Designing a minibinder against a sugar transferase

Our target is a sugar transferase, or possibly one domain of it. The site combines a helix bearing exposed hydrophobic side chains with nearby tyrosines and charged strands.

Here is the target: MDPQYYEFKSLCKDNSNKMIVFNKDYLDLKKQFIQAMMNNSNIRIKNNGIKYFYNEKLNETFTYYDIKDTIKSEKRNGNIITIVYDKKYKKMPKPFATYIRYKYENDGVFLRGDEGSGLYFTYEEVFTCSYFDNFK

And here is our starting binder, 67 residues in three helices: SEEEEQKILEMAFQAAQVLKDEYNEEPDEELVDDMLEIVAEKSNNKSSKPKTSSIVDEFLKKRKKRQ

Folding the sequences together gives this model.
């Protein structure tokens, strides 16, 4: 049994979704764009017909693609992969937030299950923290 | 290729509207990102504009495999 598999499970339980926020005003922009498109509100149309969402607090117009998560670093320690993501706004050189994701890479047969499916074996090469949601 | 990006975005939101209206699911960033990926893949295959039902069907297939 790989001891790093248990280390990975522990990392997942310790809330791998922690986020360091440098500018909170940008955190909800994608959510705001989605709401604007779904409710047809705060949408502006440029001369070429392209639709943008307007944020009044920032006095700026955005498209969905102006905000991206990019990989800042990816480090392997044995079978555990730690990926640091930056959340960036296209027009700014520095990210407005950063967060960490964990993956586990090892070939093998793993026991998995949920309430609907019961317990079963699967062959997996890469695990993300979402694999453990069915055991909570 | 702002115009192409806008077309892809609009098709993804049409699919998201179907999920909201027919499956009672509020769209979030993950759902929209998944829809955008599906639309981009179908558009790159040089076929005509993909149908909203095709995008929704593919999304539901991919969601099933994740669970």
């Amino acid at each position: 049994m790989d001891p790093q598999y248990y280390e990975f499970k522990s990392l997942c339980k310790d809330n791998s979704n922690k986020m360091i926020v440098f500018n909170k005003d940008y955190l909800d922009l994608k959510k705001q764009f989605i709401q604007a498109m779904m409710n047809n509100s705060n949408i502006r149309i440029k001369n070429n017909g392209i639709k943008y969402f307007y944020n009044e607090k920032l006095n700026e117009t955005f498209t969905y693609y102006d905000i991206k998560d990019t990989i800042k670093s990816e480090k392997r320690n044995g079978n555990i992969i730690t990926i640091v993501y930056d959340k960036k706004y296209k027009k700014m050189p520095k990210p407005f937030a950063t967060y960490i994701r964990y993956k586990y890479e090892n070939d093998g047969v793993f026991l998995r299950g949920d309430e609907g499916s019961g317990l079963y074996f699967t062959y997996e090469e890469v695990f993300t923290c979402s694999y453990f949601d069915n055991f909570k | 290729s702002e115009e192409e990006e806008q077309k892809i975005l609009e098709m993804a939101f049409q699919a998201a509207q179907v999920l909201k209206d027919e499956y009672n699911e509020e769209p979030d960033e993950e759902l929209v990102d998944d829809m955008l990926e599906i639309v981009a893949e179908k558009s790159n295959n040089k076929s005509s504009k993909p149908k909203t039902s095709s995008i929704v069907d593919e999304f539901l297939k991919k969601r099933k495999k994740r669970q």

Every structure and outcome here is computed rather than measured, with the effect of each change inferred from how a predictive model rates the interface.

At the start, binder F13 rests against target F33, I34, M37 and M38, while binder L9, V32 and L36 gather around target Y64. Binder E10 forms a salt bridge with target K51. Each step makes several replacements in the running best binder and is compared with it.

We begin with E to Q at position 5, E to H at 29 and V to P at 32. Predicted affinity falls sharply. The binder can no longer be placed reliably, so we have no new contacts to read. Binder E29 had touched target K30 and Y64, and V32 had covered target I34 and Y64. Proline may disrupt the helix carrying both.

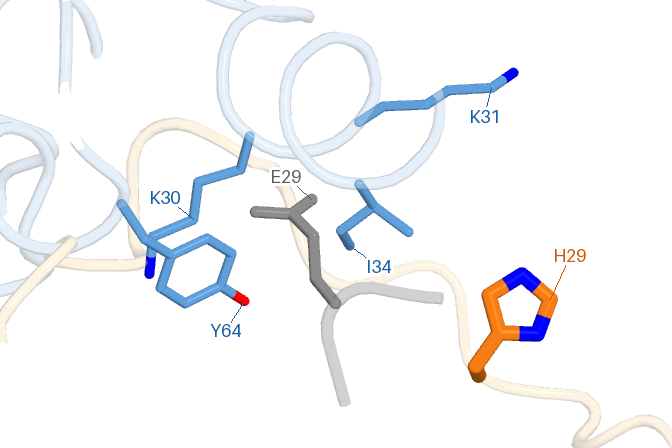
E to H at position 29, overlaid on the earlier pose, with the old side chain gray, the new one orange and target K30, K31, I34 and Y64 blue. Throughout, dashed lines are the polar contacts of just the one model drawn; some don't hold up in repeat predictions, and the text doesn't count them.

Next come E to G at position 2, A to D at 16 and R to F at 66. This design scores far below the start, again without a dependable pose. Glycine removes a side chain that met target I50 and Y52, and aspartate would put a charge beside the target's hydrophobic M38. Either could be costly.

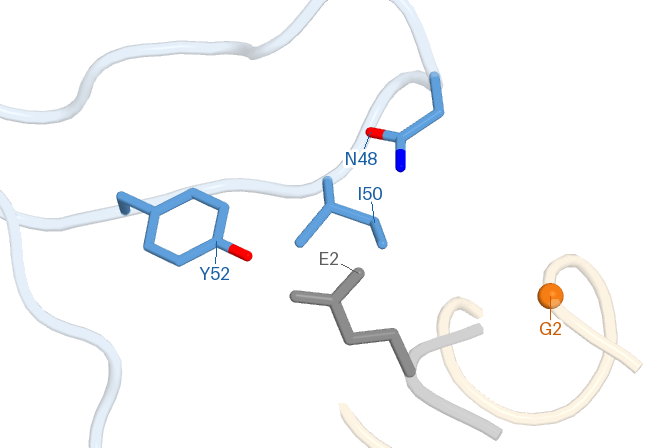
E to G at position 2, overlaid on the earlier pose beside target N48, I50 and Y52.

Step three makes E to T at position 3, L to K at 36, R to L at 66 and Q to L at 67. It is predicted to bind much worse. The binder sits differently, and K36 hydrogen-bonds to the backbone of target S130, whereas leucine lay against target Y64 and Y65. Those rings probably suit a nonpolar neighbour better.

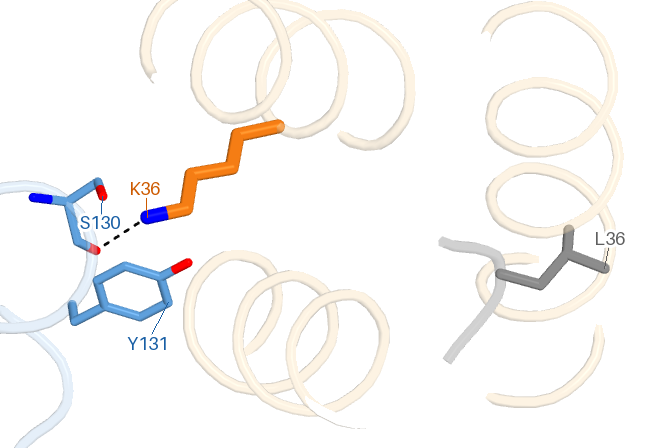
L to K at position 36 near target S130 and Y131, with the old binder overlaid on the new pose.

Now take E to I at position 3 and F to Y at 13. The pair underperforms badly in silico. Binder I3 gains packing on target G49 and I50, but Y13 loses target M38, and in the shifted pose binder L9 leaves target F33 and Y65. The added hydroxyl may fit poorly in this greasy patch.

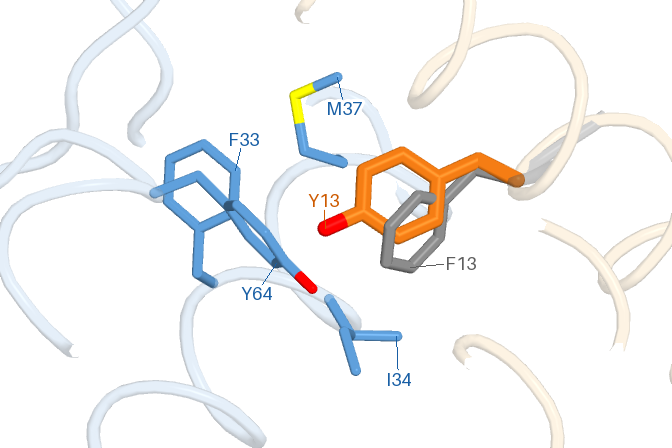
F to Y at position 13 among target F33, I34, M37 and Y64, with the old binder overlaid on the new pose.

Step five combines P to L at position 27, V to A at 32, L to M at 36 and Q to E at 67. Predicted affinity falls a long way. The first three keep their target partners, so their contacts do not explain the drop. Elsewhere, binder E2 loses its hydrogen bond to target Y52, and binder L9 leaves target Y65.

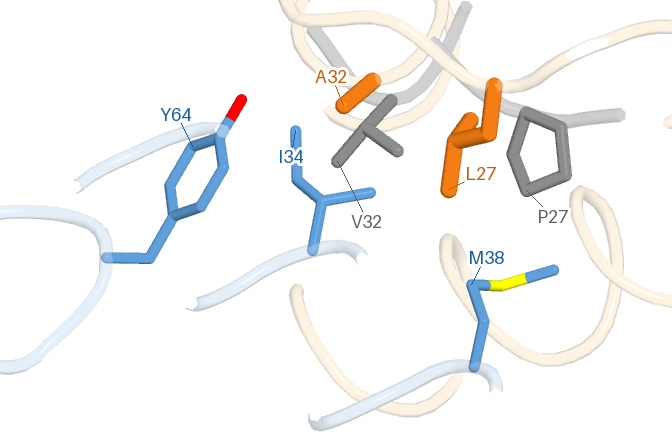
V to A at position 32 and P to L at 27, with target I34, M38 and Y64.

Then we have E to S at position 5, F to V at 13 and E to L at 29. The result is inferior by the score. Valine reaches only target M37 of the patch that phenylalanine covered. A new backbone hydrogen bond between binder S5 and target Y65 apparently cannot compensate, and position 29 also loses its bond to target Y64.

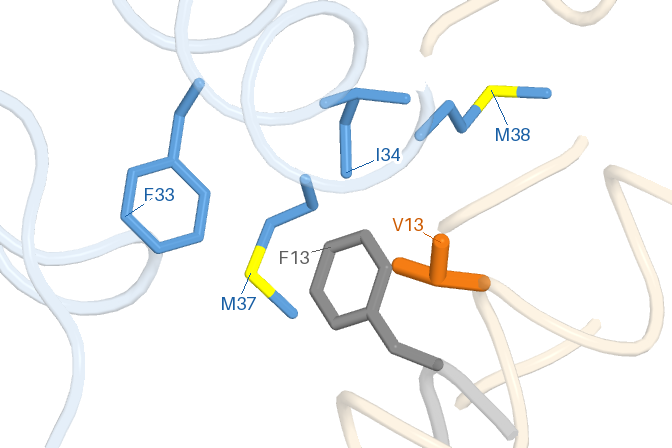
F to V at position 13, with target F33, I34, M37 and M38.

Step seven brings E to Q at position 2, F to S at 13 and A to L at 16. It scores far below the start. Binder Q2 preserves the old contacts and L16 leans on target M38, but serine retains only target M37, and the salt bridge to target K51 disappears. Uncovering the hydrophobic patch is a likely cost.

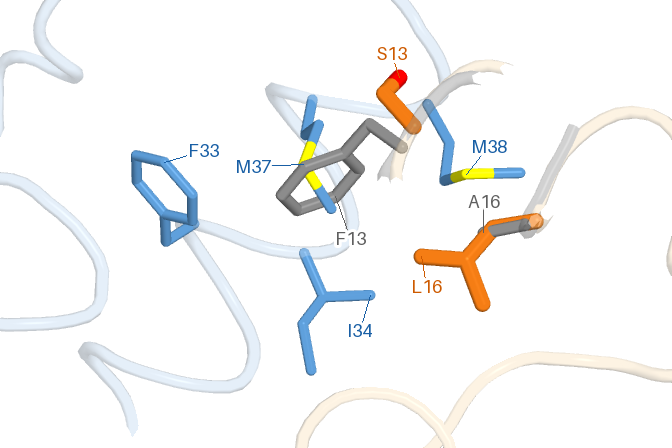
F to S at position 13 and A to L at 16, with target F33, I34, M37 and M38.

Consider E to R at position 5 with E to D at 10. Predicted affinity rises, and this becomes the running best. Binder R5 still lies against target Y65 and adds a backbone hydrogen bond with it. The shorter D10 gives up packing on target K51 but holds the salt bridge, suggesting that charge matters more than length there. We cannot divide the credit, and both replacements carry forward.

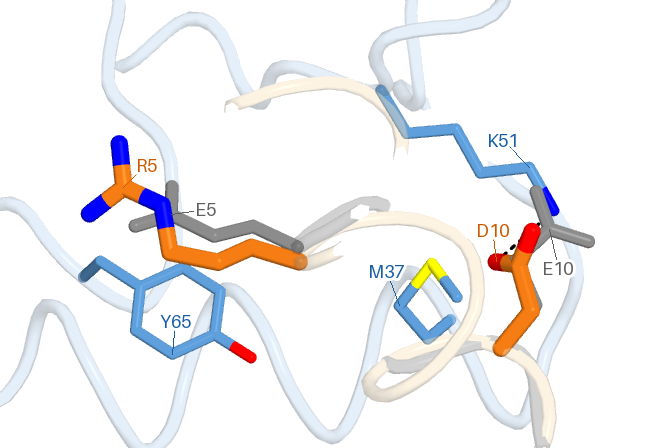
E to D at position 10 and E to R at 5, with target M37, K51 and Y65.

Step nine is F to M at position 13 and V to Y at 32. It is predicted to bind far worse than the running best. Y32 keeps valine's partners, but the binder shifts, and both M13 and L9 are out of touch with target F33. Hydrophobic character alone seems insufficient here, and shape probably matters too.

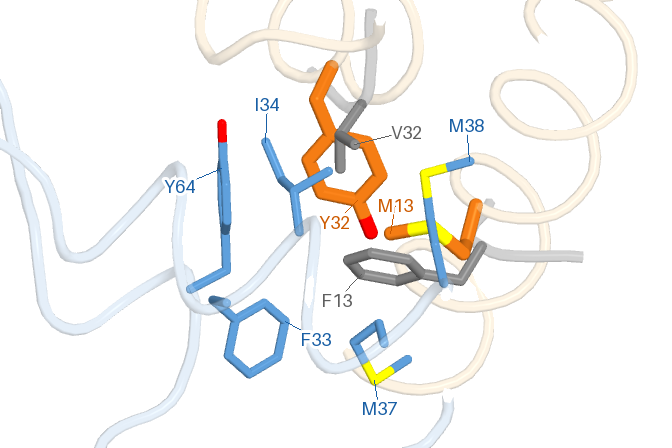
F to M at position 13 and V to Y at 32, with target F33, I34, M37, M38 and Y64.

With E to A at position 2 and D to Q at 33, predicted affinity is essentially unchanged, and neither is kept. Hydrogen bonds to target Y52 and Y64 vanish, as does a salt bridge to target K30, while binder E29 gains contact with target I34. Those polar links may be worth little in this pose, or the new packing may offset them.

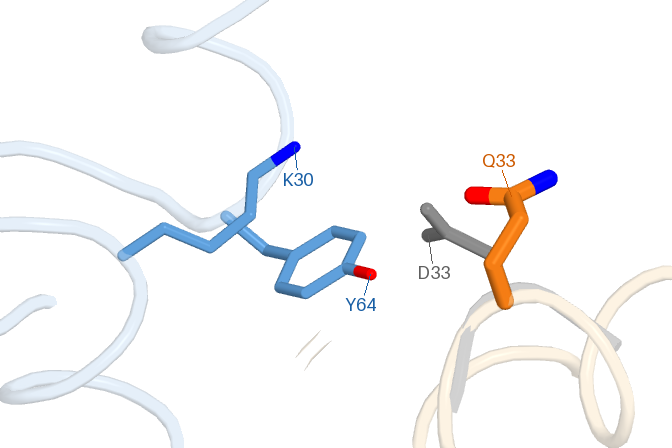
D to Q at position 33, with target K30 and Y64.

Step eleven makes E to L at position 4, D to T at 28 and N to R at 45. It outperforms the running best in silico, and all three carry forward. Position 4 stays clear of the target, and 28 still only grazes target I34. Where asparagine had no lasting partner, the longer R45 lies against target Y120 and hydrogen-bonds to it. That is a plausible source of the gain, though the binder also shifts, bringing its F13 to target Y64 and its E30 to target R101.

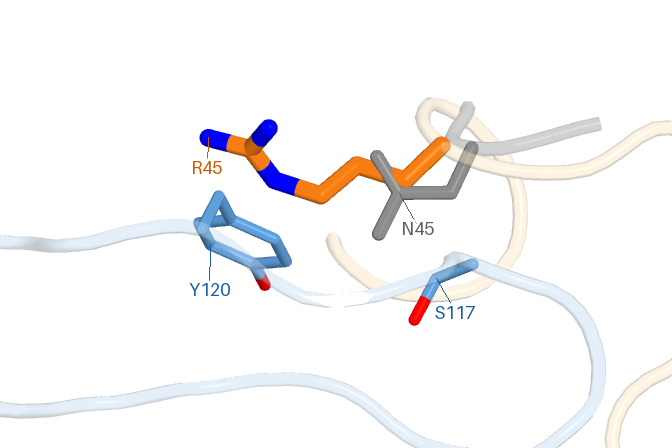
N to R at position 45 near target S117 and Y120, with the old binder overlaid on the new pose.

Next are F to W at position 13, F to Y at 59 and Q to N at 67. Predicted affinity falls. Binder Y59 and N67 add hydrogen bonds to the target backbone at S130, Y131 and D133, yet tryptophan loses target F33 and Y64. A poorer fit of the larger ring may outweigh those additions.

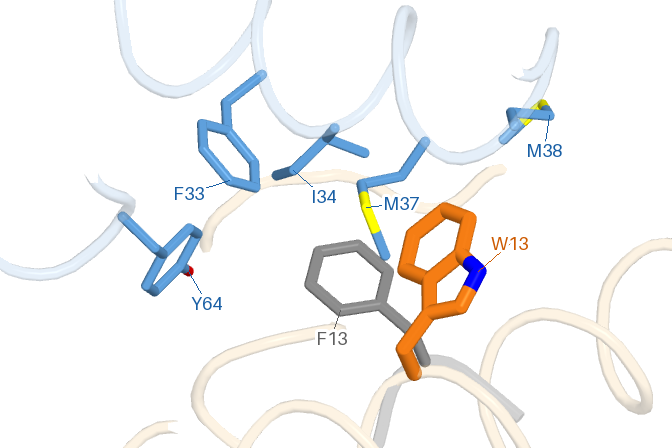
F to W at position 13, with target F33, I34, M37, M38 and Y64.

Step thirteen introduces T to W at position 28, L to Y at 31 and D to I at 33. It is markedly inferior by the score. Neither new ring finds a stable partner. By now binder D33 pairs with target R101 as well as hydrogen-bonding to target Y64, and isoleucine can do neither. Glutamine was tolerated before that salt bridge formed, so the aspartate may matter more in the present pose.

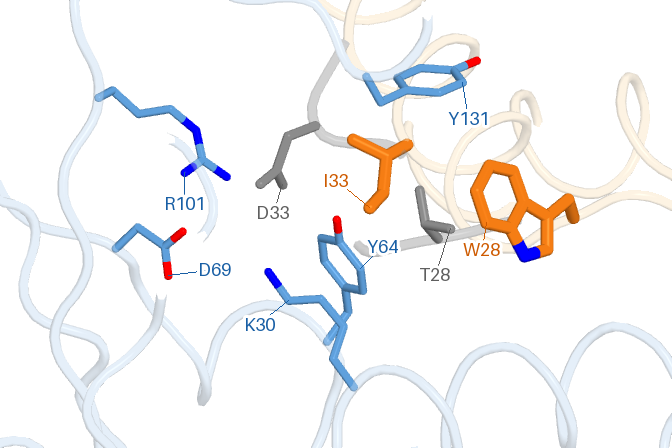
D to I at position 33 and T to W at 28, with target K30, Y64, D69, R101 and Y131.

Now we make K to T at position 20 and Y to V at 23. This scores below the running best. Binder V23 settles against target F135, but T20 lacks lysine's contact with target M38, and binder A16 loses it too. The lysine's long hydrocarbon stem may help cover that methionine.

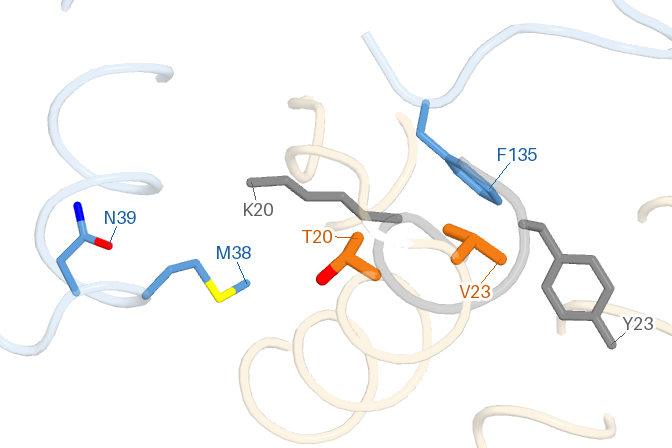
K to T at position 20 and Y to V at 23, with target M38, N39 and F135.

Step fifteen combines D to K at position 10, F to H at 13, D to E at 33 and R to Q at 63. Predicted affinity falls steeply, and no trustworthy pose emerges. Judging from the old contacts, binder K10 would face a like charge in target K51, and histidine would bring polarity into the hydrophobic patch. Binder R63's bonds to the backbone of target S130 and Y131 are also at risk.

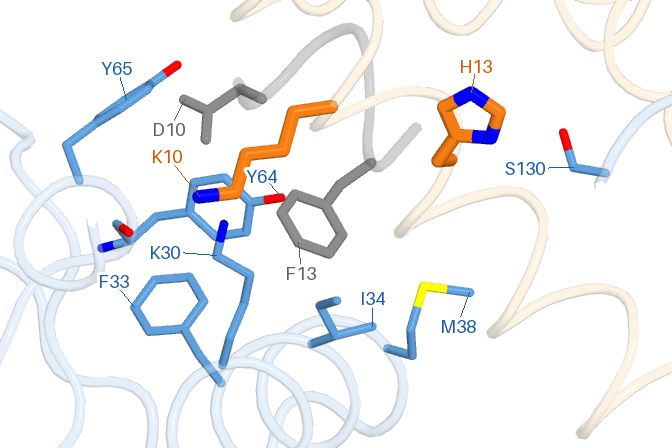
F to H at position 13 and D to K at 10, overlaid on the earlier pose with target K30, F33, I34, M38, Y64, Y65 and S130.

Then come R to F at position 5, F to Y at 13 and V to Y at 32. The design underperforms severely in silico, and its placement is uncertain. All three original side chains touched target Y64 or Y65, so the new rings may crowd that region.

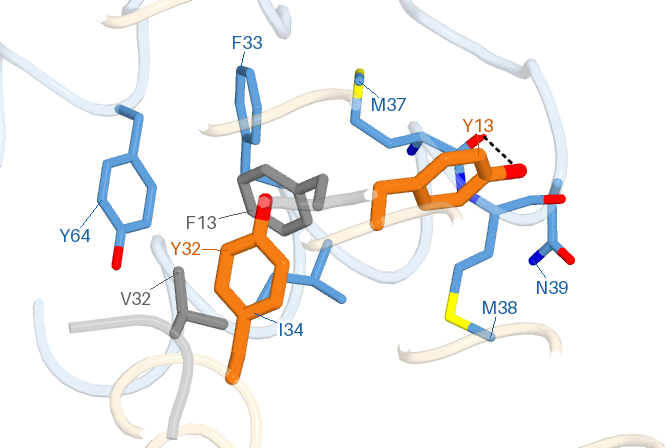
F to Y at position 13 and V to Y at 32, with target F33, I34, M37, M38, N39 and Y64.

Step seventeen pairs P to Q at position 27 with K to E at 62. It is predicted to bind much worse. Position 27 trades target M38 for target F135. Binder K62 had hydrogen-bonded to the backbone of target V126 and lain along target F127 and Y131, and glutamate keeps none of this. Acidic target residues nearby may repel it.

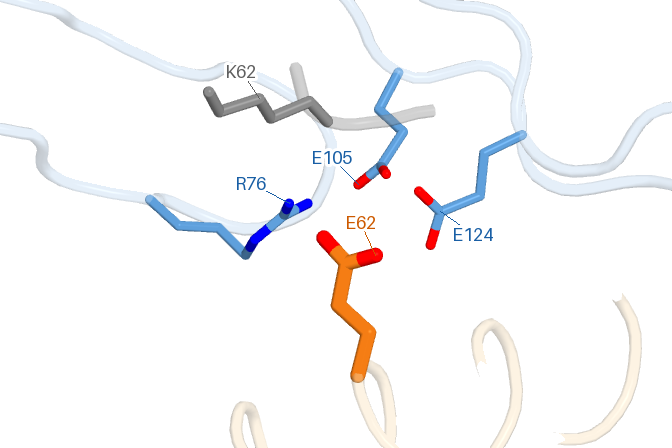
K to E at position 62 with target R76, E105 and E124, the old binder overlaid on the new pose.

Step eighteen makes Q to I at position 17, E to Q at 26, K to R at 61 and K to A at 65. It scores above the running best, and all four are kept. Isoleucine offers target M38 a more hydrophobic neighbour, while Q26 makes no lasting contact. Binder R61 takes over the salt bridge that K65 made with target E125, despite approaching the target's positive R112. Either the packing or the relocated bridge could contribute.

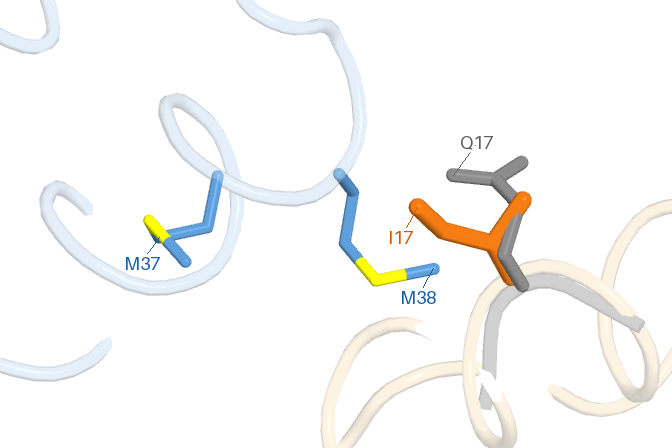
Q to I at position 17, with target M37 and M38.

That design is the best overall and is predicted to bind far better than the start. It carries R5 and D10 from step eight, L4, T28 and R45 from step eleven, and I17, Q26, R61 and A65 from step eighteen.

Its sequence is: SEELRQKILDMAFQAAIVLKDEYNEQPTEELVDDMLEIVAEKSNRKSSKPKTSSIVDEFLRKRKARQ

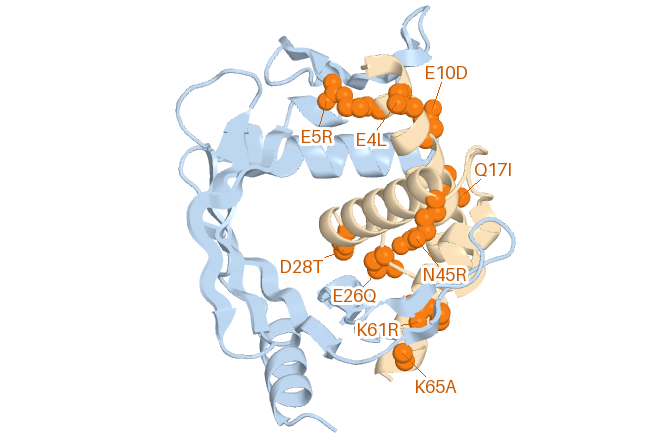
The final complex, with the target pale blue, the binder pale orange and side chains that differ from the start as orange spheres.

So what does this target want? Replacements always came in groups, so each lesson is an inference. The predictions most consistently favor phenylalanine at binder position 13, against target I34, M37 and M38, since every design that replaced it scored lower. They favor aliphatic L9, V32 and L36 around target Y64, and nonpolar surface from binder A16, I17, P27 and the stem of K20 over target M38.

Around that core, they favor an acid at binder position 10 for target K51 and, in the final pose, aspartate at 33 for target Y64 and R101. Long basic side chains extend the interface, with arginine at 45 for target Y120, arginine at 61 for target E125, and lysine at 62 for target V126, F127 and Y131.

The predictions argue against proline or a bulky ring at binder position 32, charge at 16 or 36, and reversed charges at 10 or 62. They also suggest that extra hydrogen bonds at the rim are a poor trade for a well-fitted hydrophobic core.